Biochemist: The target is the IIA subunit of a fructose PTS transporter from Abiotrophia, possibly just one domain of it, and the binder is a 93-residue minibinder.

Target sequence: MLLSNDAIYFNQTLTSQAAVFDFLAKQAVTLGIATDAGAVLASLQEREALGTTGMMDGFAIPHAKDASIKEAKVLILKLTSGIDWQSMDGQAIDFIFCLMIPDSQAGTTHLKLLSLLARLLMRQPVKQALKEAQSPQAILHVLAQELES

Starting binder: SVKEEIKSKLRQYVAAIFGFYLPSIKSRELRRVYEEFLRSIGEGDTDKLEELVDRLERMSERYVREGLISEEVLEEIEDMLDDMRGLIERLRQ

This is the structural model for those sequences.
Amino acid sequence: MLLSNDAIYFNQTLTSQAAVFDFLAKQAVTLGIATDAGAVLASLQEREALGTTGMMDGFAIPHAKDASIKEAKVLILKLTSGIDWQSMDGQAIDFIFCLMIPDSQAGTTHLKLLSLLARLLMRQPVKQALKEAQSPQAILHVLAQELES
Amino acid sequence: SVKEEIKSKLRQYVAAIFGFYLPSIKSRELRRVYEEFLRSIGEGDTDKLEELVDRLERMSERYVREGLISEEVLEEIEDMLDDMRGLIERLRQ
Repeated sequence: MLLSNDAIYFNQTLTSQAAVFDFLAKQAVTLGIATDAGAVLASLQEREALGTTGMMDGFAIPHAKDASIKEAKVLILKLTSGIDWQSMDGQAIDFIFCLMIPDSQAGTTHLKLLSLLARLLMRQPVKQALKEAQSPQAILHVLAQELES
Repeated sequence: SVKEEIKSKLRQYVAAIFGFYLPSIKSRELRRVYEEFLRSIGEGDTDKLEELVDRLERMSERYVREGLISEEVLEEIEDMLDDMRGLIERLRQ
């Protein structure tokens, strides 16, 4: 499933983008989503080098596309304090949607997911609910209402 | 205010288009359009914003013809630009 409780992480003591990418790449392997954490990490870094994935209001949507990724998944990380991401509005990032995309998924799936997430984050009540959420279930509730409709 | 909410949404559309759908395009022309978008949103210059939306659409169509982005990327950009046109109309009124 694209979203799951075990892919949502709270209260991590991560203080840099590099630490976040390393953590997420390792978790992709731990969850069985990917087979090569180094390849996932490199893909995240290569994407970020094209331009920041830090959007507005403390949200970032980094993404990896790699042959070692075996299923599409969204890993969510909510930090207790923001970290520098050179985001487009200059704000520190404390809420991360990390998209894991198999190379074999041709075409439009990740583009549509990026569009859906970007549009969700244009809605103030959605942003507020995500920022106030205190459990993976609360985050899934907000996202399920928007992603399954 | 309603106008500041509209400007905030316009900034988020700009961020999505440039950050997610055009990050691989490294051109001075595209960088200038990005900067003009942000300035024109801040000023509330709806005539310039309409011009910039039309210009970005033509540039994106060109990028498809040049093989720099896919038809699918263009479709997502066009959908977002159409949403922005609606917001610009609301900002004008």

What is the site like?

Structural biologist: It combines hydrophobic target residues, including Met55, Met56, Leu111, Leu114 and Met122, with charged ones such as Arg47, Lys112 and Arg119. The binder meets it mainly through helices 1 and 4. Every structure and effect here is computed, with no experiment to confirm it. Each mutant is compared with the baseline, the best design up to that point.

Biochemist: What does R31Q+D79S do?

Structural biologist: It scores above the starting design and becomes the baseline. Binder Asp79 only grazes target Arg119, whereas Ser79 hydrogen-bonds to it, and binder Glu76 gains a salt bridge to target Lys112. Position 31, in helix 2, has no lasting target contact either way. The new polar contacts may explain the gain, but neither substitution is tested alone.

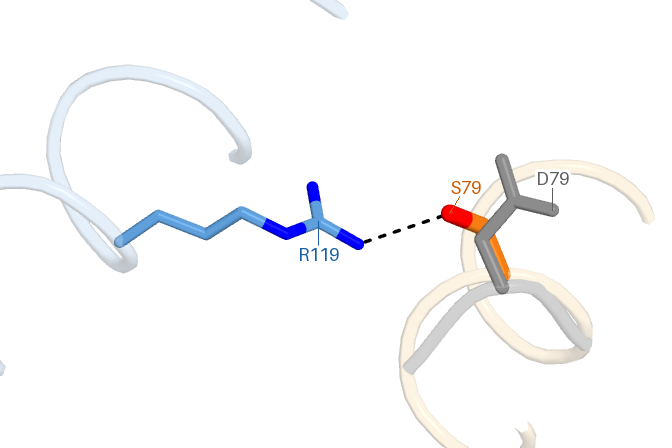
D79S beside target Arg119, with the old side chain in gray, the new one in orange and target residues in blue. These views use one predicted model apiece and draw its polar contacts as dashes; only those that persist from model to model count as bonds in the text.

Biochemist: And F20W, in helix 1?

Structural biologist: It scores far below the baseline. Binder Phe20 rests against target Met55, Ile61, His63 and Leu114. Tryptophan trades His63 for Ala118, and binder Glu76 loses contact with target Leu111. The larger ring probably fits this recess poorly and disturbs the seating of the binder.

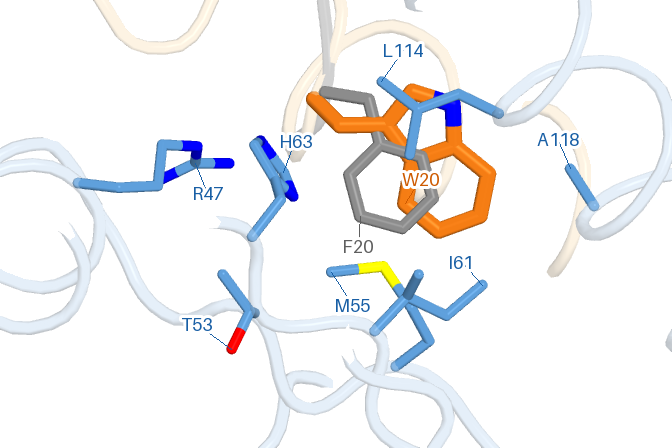
F20W among target Met55, Ile61, His63, Leu114 and Ala118.

Biochemist: What about Q12W+F20Y?

Structural biologist: This pair outperforms the baseline in silico and is carried forward. In helix 1, Gln12 touches target Met56 and Met122; Trp12 extends that to Met55, Asp57, Phe59 and Leu121, with a hydrogen bond to Asp57. Tyr20 keeps a six-membered ring against target Met55, Ile61 and Leu114 and adds hydrogen bonds to the backbone of Thr53 and Ile61. Broader hydrophobic burial and a well-placed hydroxyl could both help, and I cannot divide the credit.

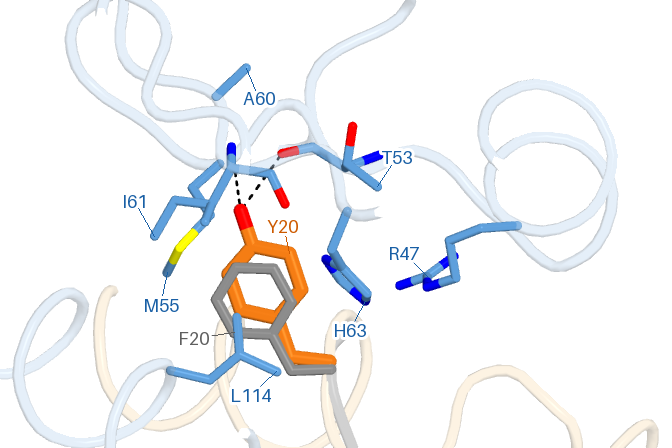
F20Y with target Thr53, Met55, Ile61, His63 and Leu114.

Biochemist: How does Y13R+Y20W compare?

Structural biologist: The predicted effect is strongly negative. Binder Arg13 touches target Met122, as the tyrosine does. Trp20, however, loses the backbone hydrogen bonds of Tyr20, and binder Tyr21 loses its own to target Leu111 and Ser115. Given F20W, I suspect the tryptophan, though the arginine may contribute.

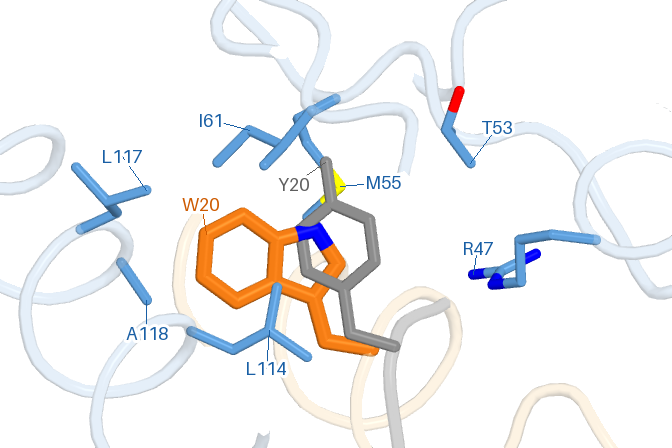
Y20W near target Thr53, Met55, Ile61, Leu114 and Ala118.

Biochemist: What happens with V73A, in helix 4?

Structural biologist: It scores level with the baseline, so valine stays. Binder Val73 leans on target Leu111, which the shorter alanine scarcely reaches. That hydrophobic contact seems to matter little in this pose.

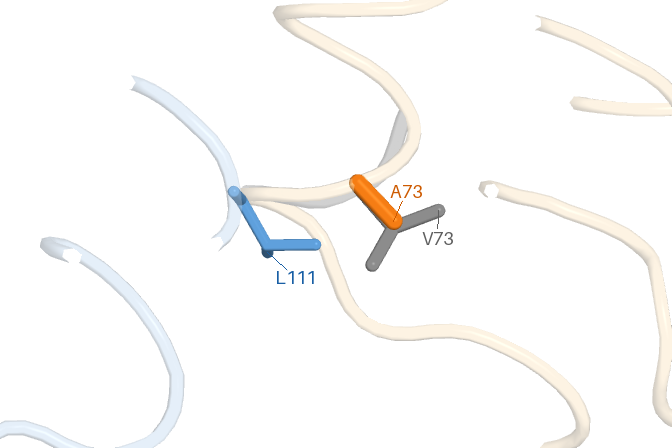
V73A next to target Leu111.

Biochemist: And R11Y, back in helix 1?

Structural biologist: The predicted effect is neutral, and arginine is kept. Both side chains lie against target Met56. An aromatic ring and the aliphatic stem of arginine can apparently cover the methionine equally well.

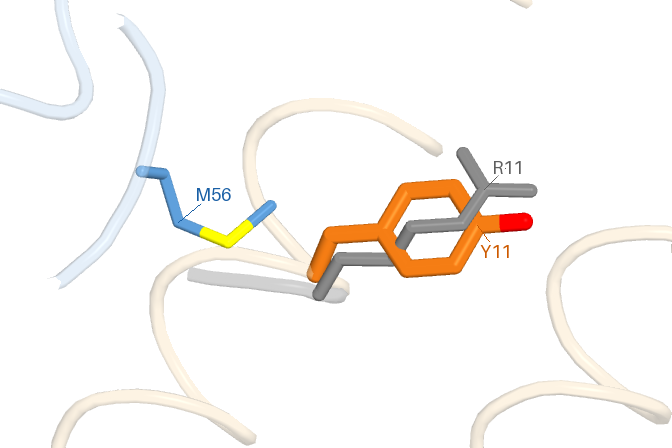
R11Y next to target Met56.

Biochemist: What does the model make of Y21L?

Structural biologist: It is about as likely to bind, by the model, and is not adopted. Binder Tyr21, in helix 1, contacts target Leu111 and hydrogen-bonds to the backbone of Leu111 and Ser115. Leucine cannot make those bonds and only brushes Leu111. The contacts do not explain why that costs so little.

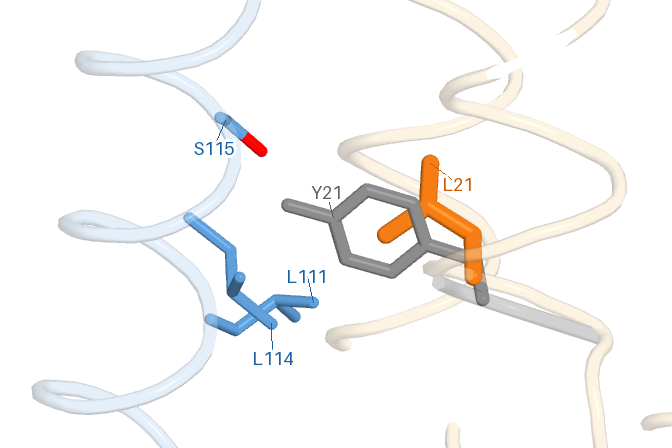
Y21L with target Leu111, Leu114 and Ser115.

Biochemist: Then R11Y+Y20W?

Structural biologist: That mutant underperforms badly in silico. Binder Tyr11 now hardly meets target Met56, and Trp20 again gives up the backbone bonds to target Thr53 and Ile61. Since R11Y alone is neutral, the evidence points to tryptophan at 20. Phenylalanine also lacks a hydroxyl yet outperforms tryptophan, so bulk or shape is probably part of the problem.

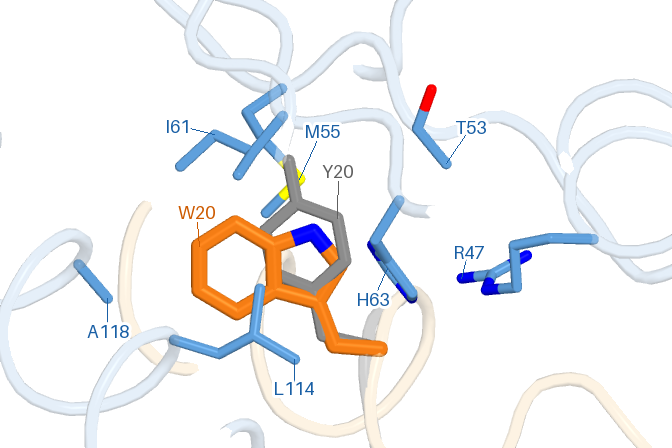
Y20W among target Thr53, Met55, Ile61, Leu114 and Ala118.

Biochemist: How about A15M+E72D?

Structural biologist: It performs on a par with the baseline, which stands. In helix 1, Met15 adds target Met55 to the Met56 and Met88 that alanine touches. In helix 4, Asp72 hydrogen-bonds to target Thr108, which Glu72 only skims. Binder Trp12 loses target Phe59, however, so the gains may be small or offset.

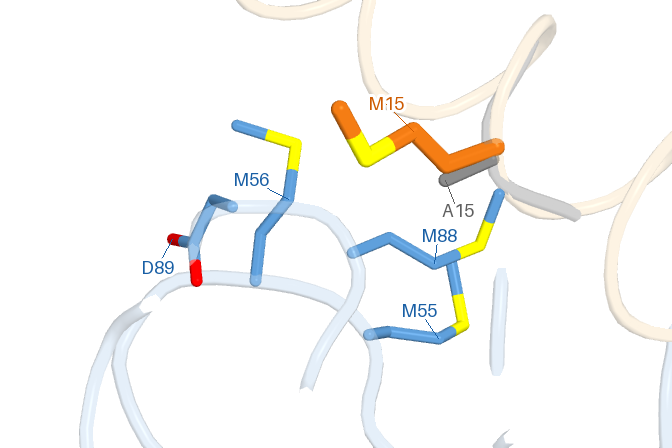
A15M with target Met55, Met56 and Met88.

Biochemist: And W12M+P23L?

Structural biologist: It scores about the same and is not kept, although the pose shifts. Binder Met12 holds target Met55, Met56, Leu121 and Met122 and adds Ala118, but loses Asp57 and Phe59. At 23, late in helix 1, leucine keeps target Arg47 and exchanges Leu50 for Lys65. A long, flexible methionine seems a workable stand-in for tryptophan, unless the other substitution is compensating.

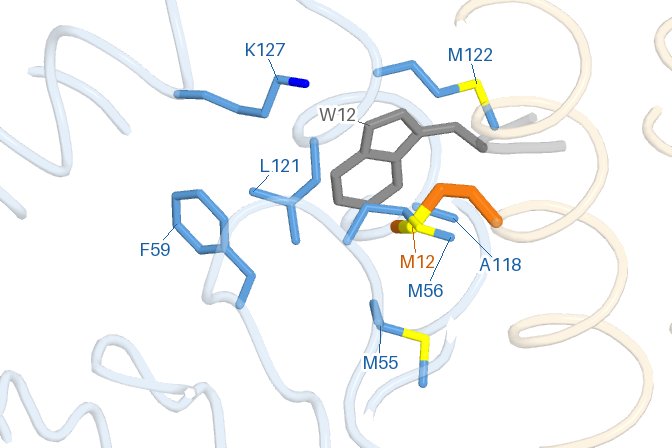
W12M among target Met55, Met56, Phe59, Ala118, Leu121 and Met122.

Biochemist: What about A15G?

Structural biologist: There is no appreciable predicted effect, so alanine remains. Without the methyl group, the binder makes only glancing contact here with target Met55, Met56 and Met88. Together with the Met15 mutant, this suggests that side-chain size at 15 matters little.

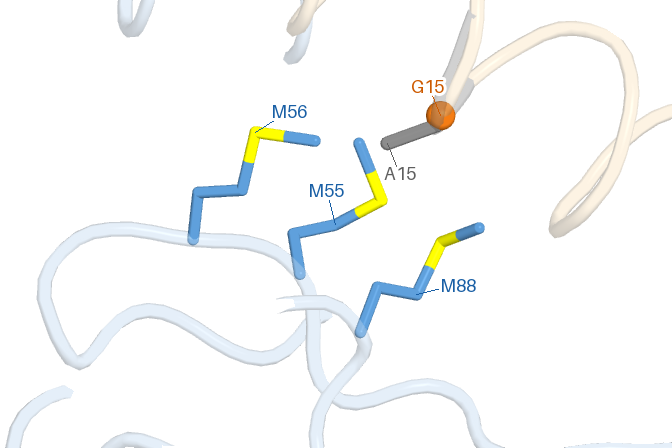
A15G facing target Met55, Met56 and Met88.

Biochemist: What does P23E do?

Structural biologist: It is more likely to bind, by the model, and becomes the baseline. Binder Glu23 keeps the proline's contacts with target Arg47 and Leu50 and also reaches Lys65. A negative charge plausibly suits those basic neighbors, although no steady salt bridge appears.

The pose also shifts. Binder Trp12 gains target Ala118, Tyr13 gains Arg119, and Ala16 gains Leu114, while Trp12 loses its hydrogen bond to target Asp57. Binder Tyr20 gives up its bond to target Thr53 and now sits against Gly107, His110 and Leu111. The benefit may come from this reseating as much as from the charge.

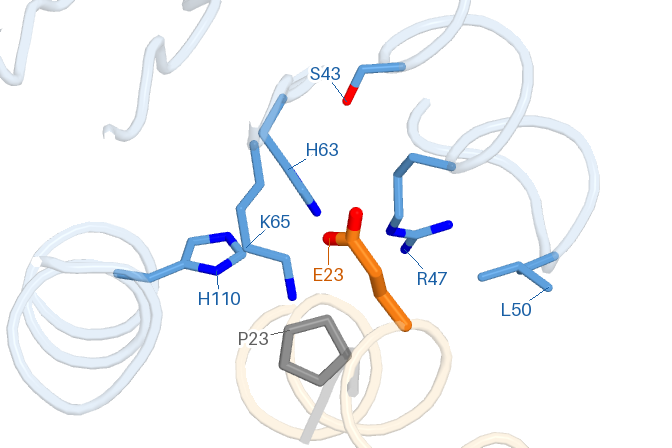
P23E, with the old binder laid onto the new pose, near target Arg47, Leu50, His63 and Lys65.

Biochemist: How does W12I+S79E fare?

Structural biologist: It scores well below the baseline, a large drop. Binder Ile12 loses target Met55 and Phe59, along with the tryptophan's hydrogen bond to the Leu121 backbone. Binder Glu79 makes only marginal contact with target Arg119, despite the opposite charge, where serine forms a hydrogen bond. Short, branched isoleucine may span the patch less well than tryptophan or methionine, but either substitution could be responsible.

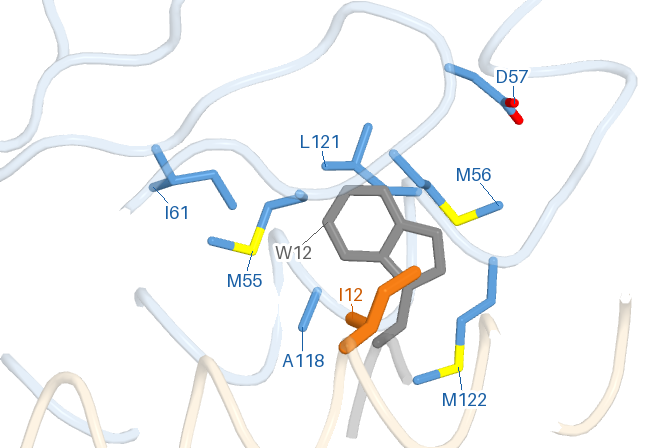
W12I with target Met55, Met56, Ala118, Leu121 and Met122.

Biochemist: And R11Y on this baseline?

Structural biologist: It again scores level, and arginine stays. Either binder side chain now lies against target Met56 and Met88, so the charge at this position still appears unimportant.

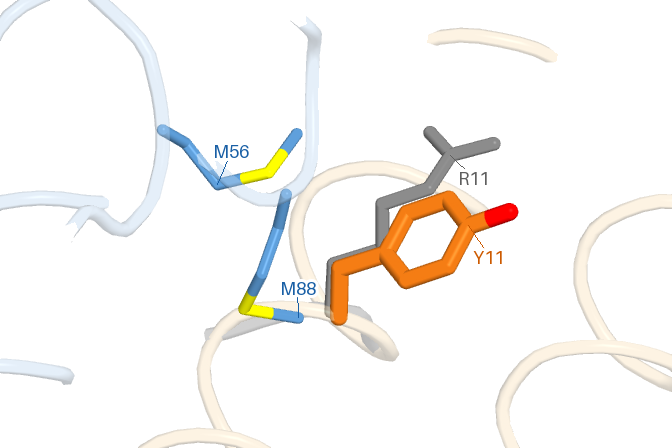
R11Y beside target Met56 and Met88.

Biochemist: What about Y20Q+E72I?

Structural biologist: That pair is much less likely to bind, by the model. Binder Gln20 hydrogen-bonds to target His110 and the backbone of Ala106 and Leu111, but loses the ring's packing against Gly107 and His110. Binder Ile72 cannot form the salt bridge that Glu72 makes with target Lys112 in this pose. Either loss could outweigh the new bonds.

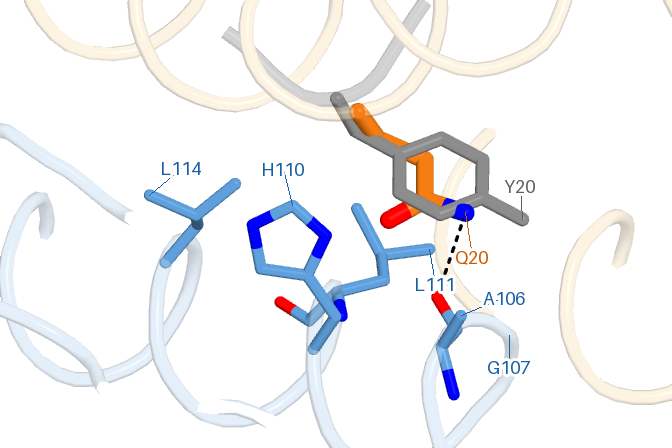
Y20Q with target Ala106, Gly107, His110 and Leu111.

Biochemist: And Y20Q+I77F?

Structural biologist: The predicted effect is large and negative. Binder Phe77, in helix 4, touches target Leu111 just as isoleucine does. Gln20 again bonds to target His110 while covering less surface, and binder Val73 loses target Gly107 and Thr108. Glutamine is common to both mutants, which suggests that the ring at 20 matters, though Y20Q is never tested alone.

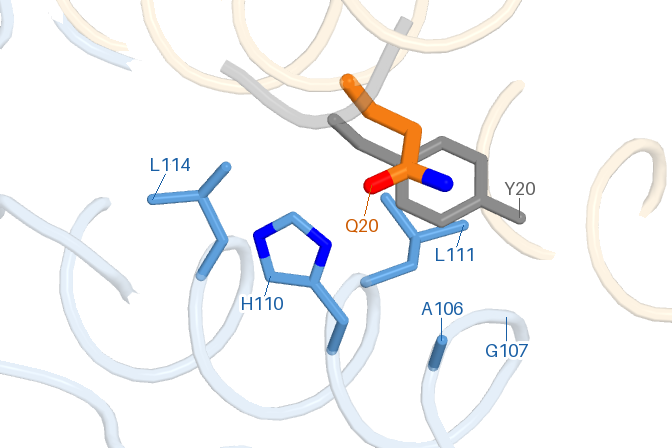
Y20Q near target Gly107, His110, Leu111 and Leu114.

Biochemist: What does F18V+G19S do?

Structural biologist: It underperforms the baseline in silico. In helix 1, Val18 loses the faint contact of Phe18 with target Arg47. Binder Gly19 hydrogen-bonds through its backbone to target Arg47 and His63, whereas Ser19 bonds only to Arg47. Binder Glu23 gains salt bridges to target Arg47 and Lys65, but its packing against Leu50 and Lys65 goes. A side chain at 19 may hinder the helix's close approach, although removing Phe18 could also be the cause.

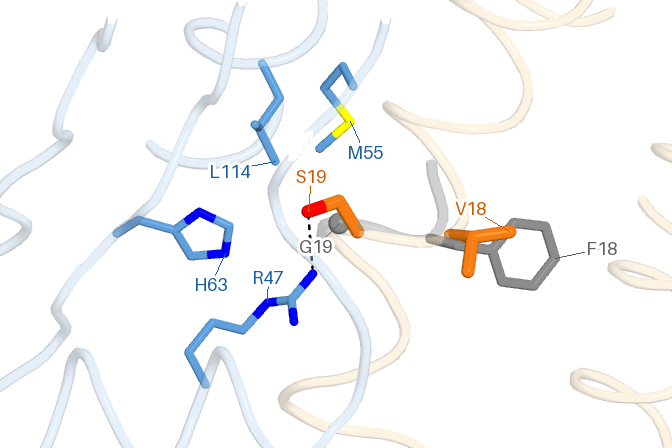
G19S and F18V with target Arg47, Met55, His63 and Leu114.

Biochemist: Which design is best overall?

Structural biologist: The one carrying Q12W+F20Y+P23E+R31Q+D79S. It scores far above the start, and its interface is predicted with confidence.

Final binder: SVKEEIKSKLRWYVAAIFGYYLESIKSRELQRVYEEFLRSIGEGDTDKLEELVDRLERMSERYVREGLISEEVLEEIESMLDDMRGLIERLRQ

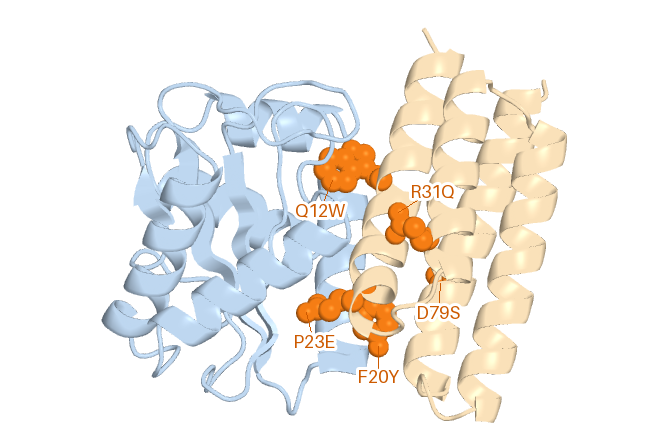
The whole final complex, with the target in pale blue, the binder in pale orange and the side chains that differ from the start as orange spheres.

Biochemist: So what does this target want from a binder?

Structural biologist: The predictions favor a helix 1 anchored at positions 12 and 20. Position 12 suits a large hydrophobic side chain that spans target Met55, Met56, Leu121 and Met122, with tryptophan in the best design and methionine apparently tolerated. Position 20 suits a six-membered aromatic ring, here tyrosine. Glycine at 19 lets the backbone bond to target Arg47 and His63, and glutamate at 23 is favored beside target Arg47 and Lys65.

Along helix 4, the modelled contacts are largely polar: binder Glu72 pairs with target Lys112, while binder Glu76, Ser79 and Asp83 engage target Arg119. Binder positions 11, 15, 21 and 73 tolerate the changes tried, though only 11 is checked in the final pose.

The predictions argue most firmly against tryptophan at 20, and also against glutamine there. W12I+S79E and F18V+G19S are disfavored as pairs. Extra hydrogen bonds or salt bridges do not appear to make up for lost packing on this target.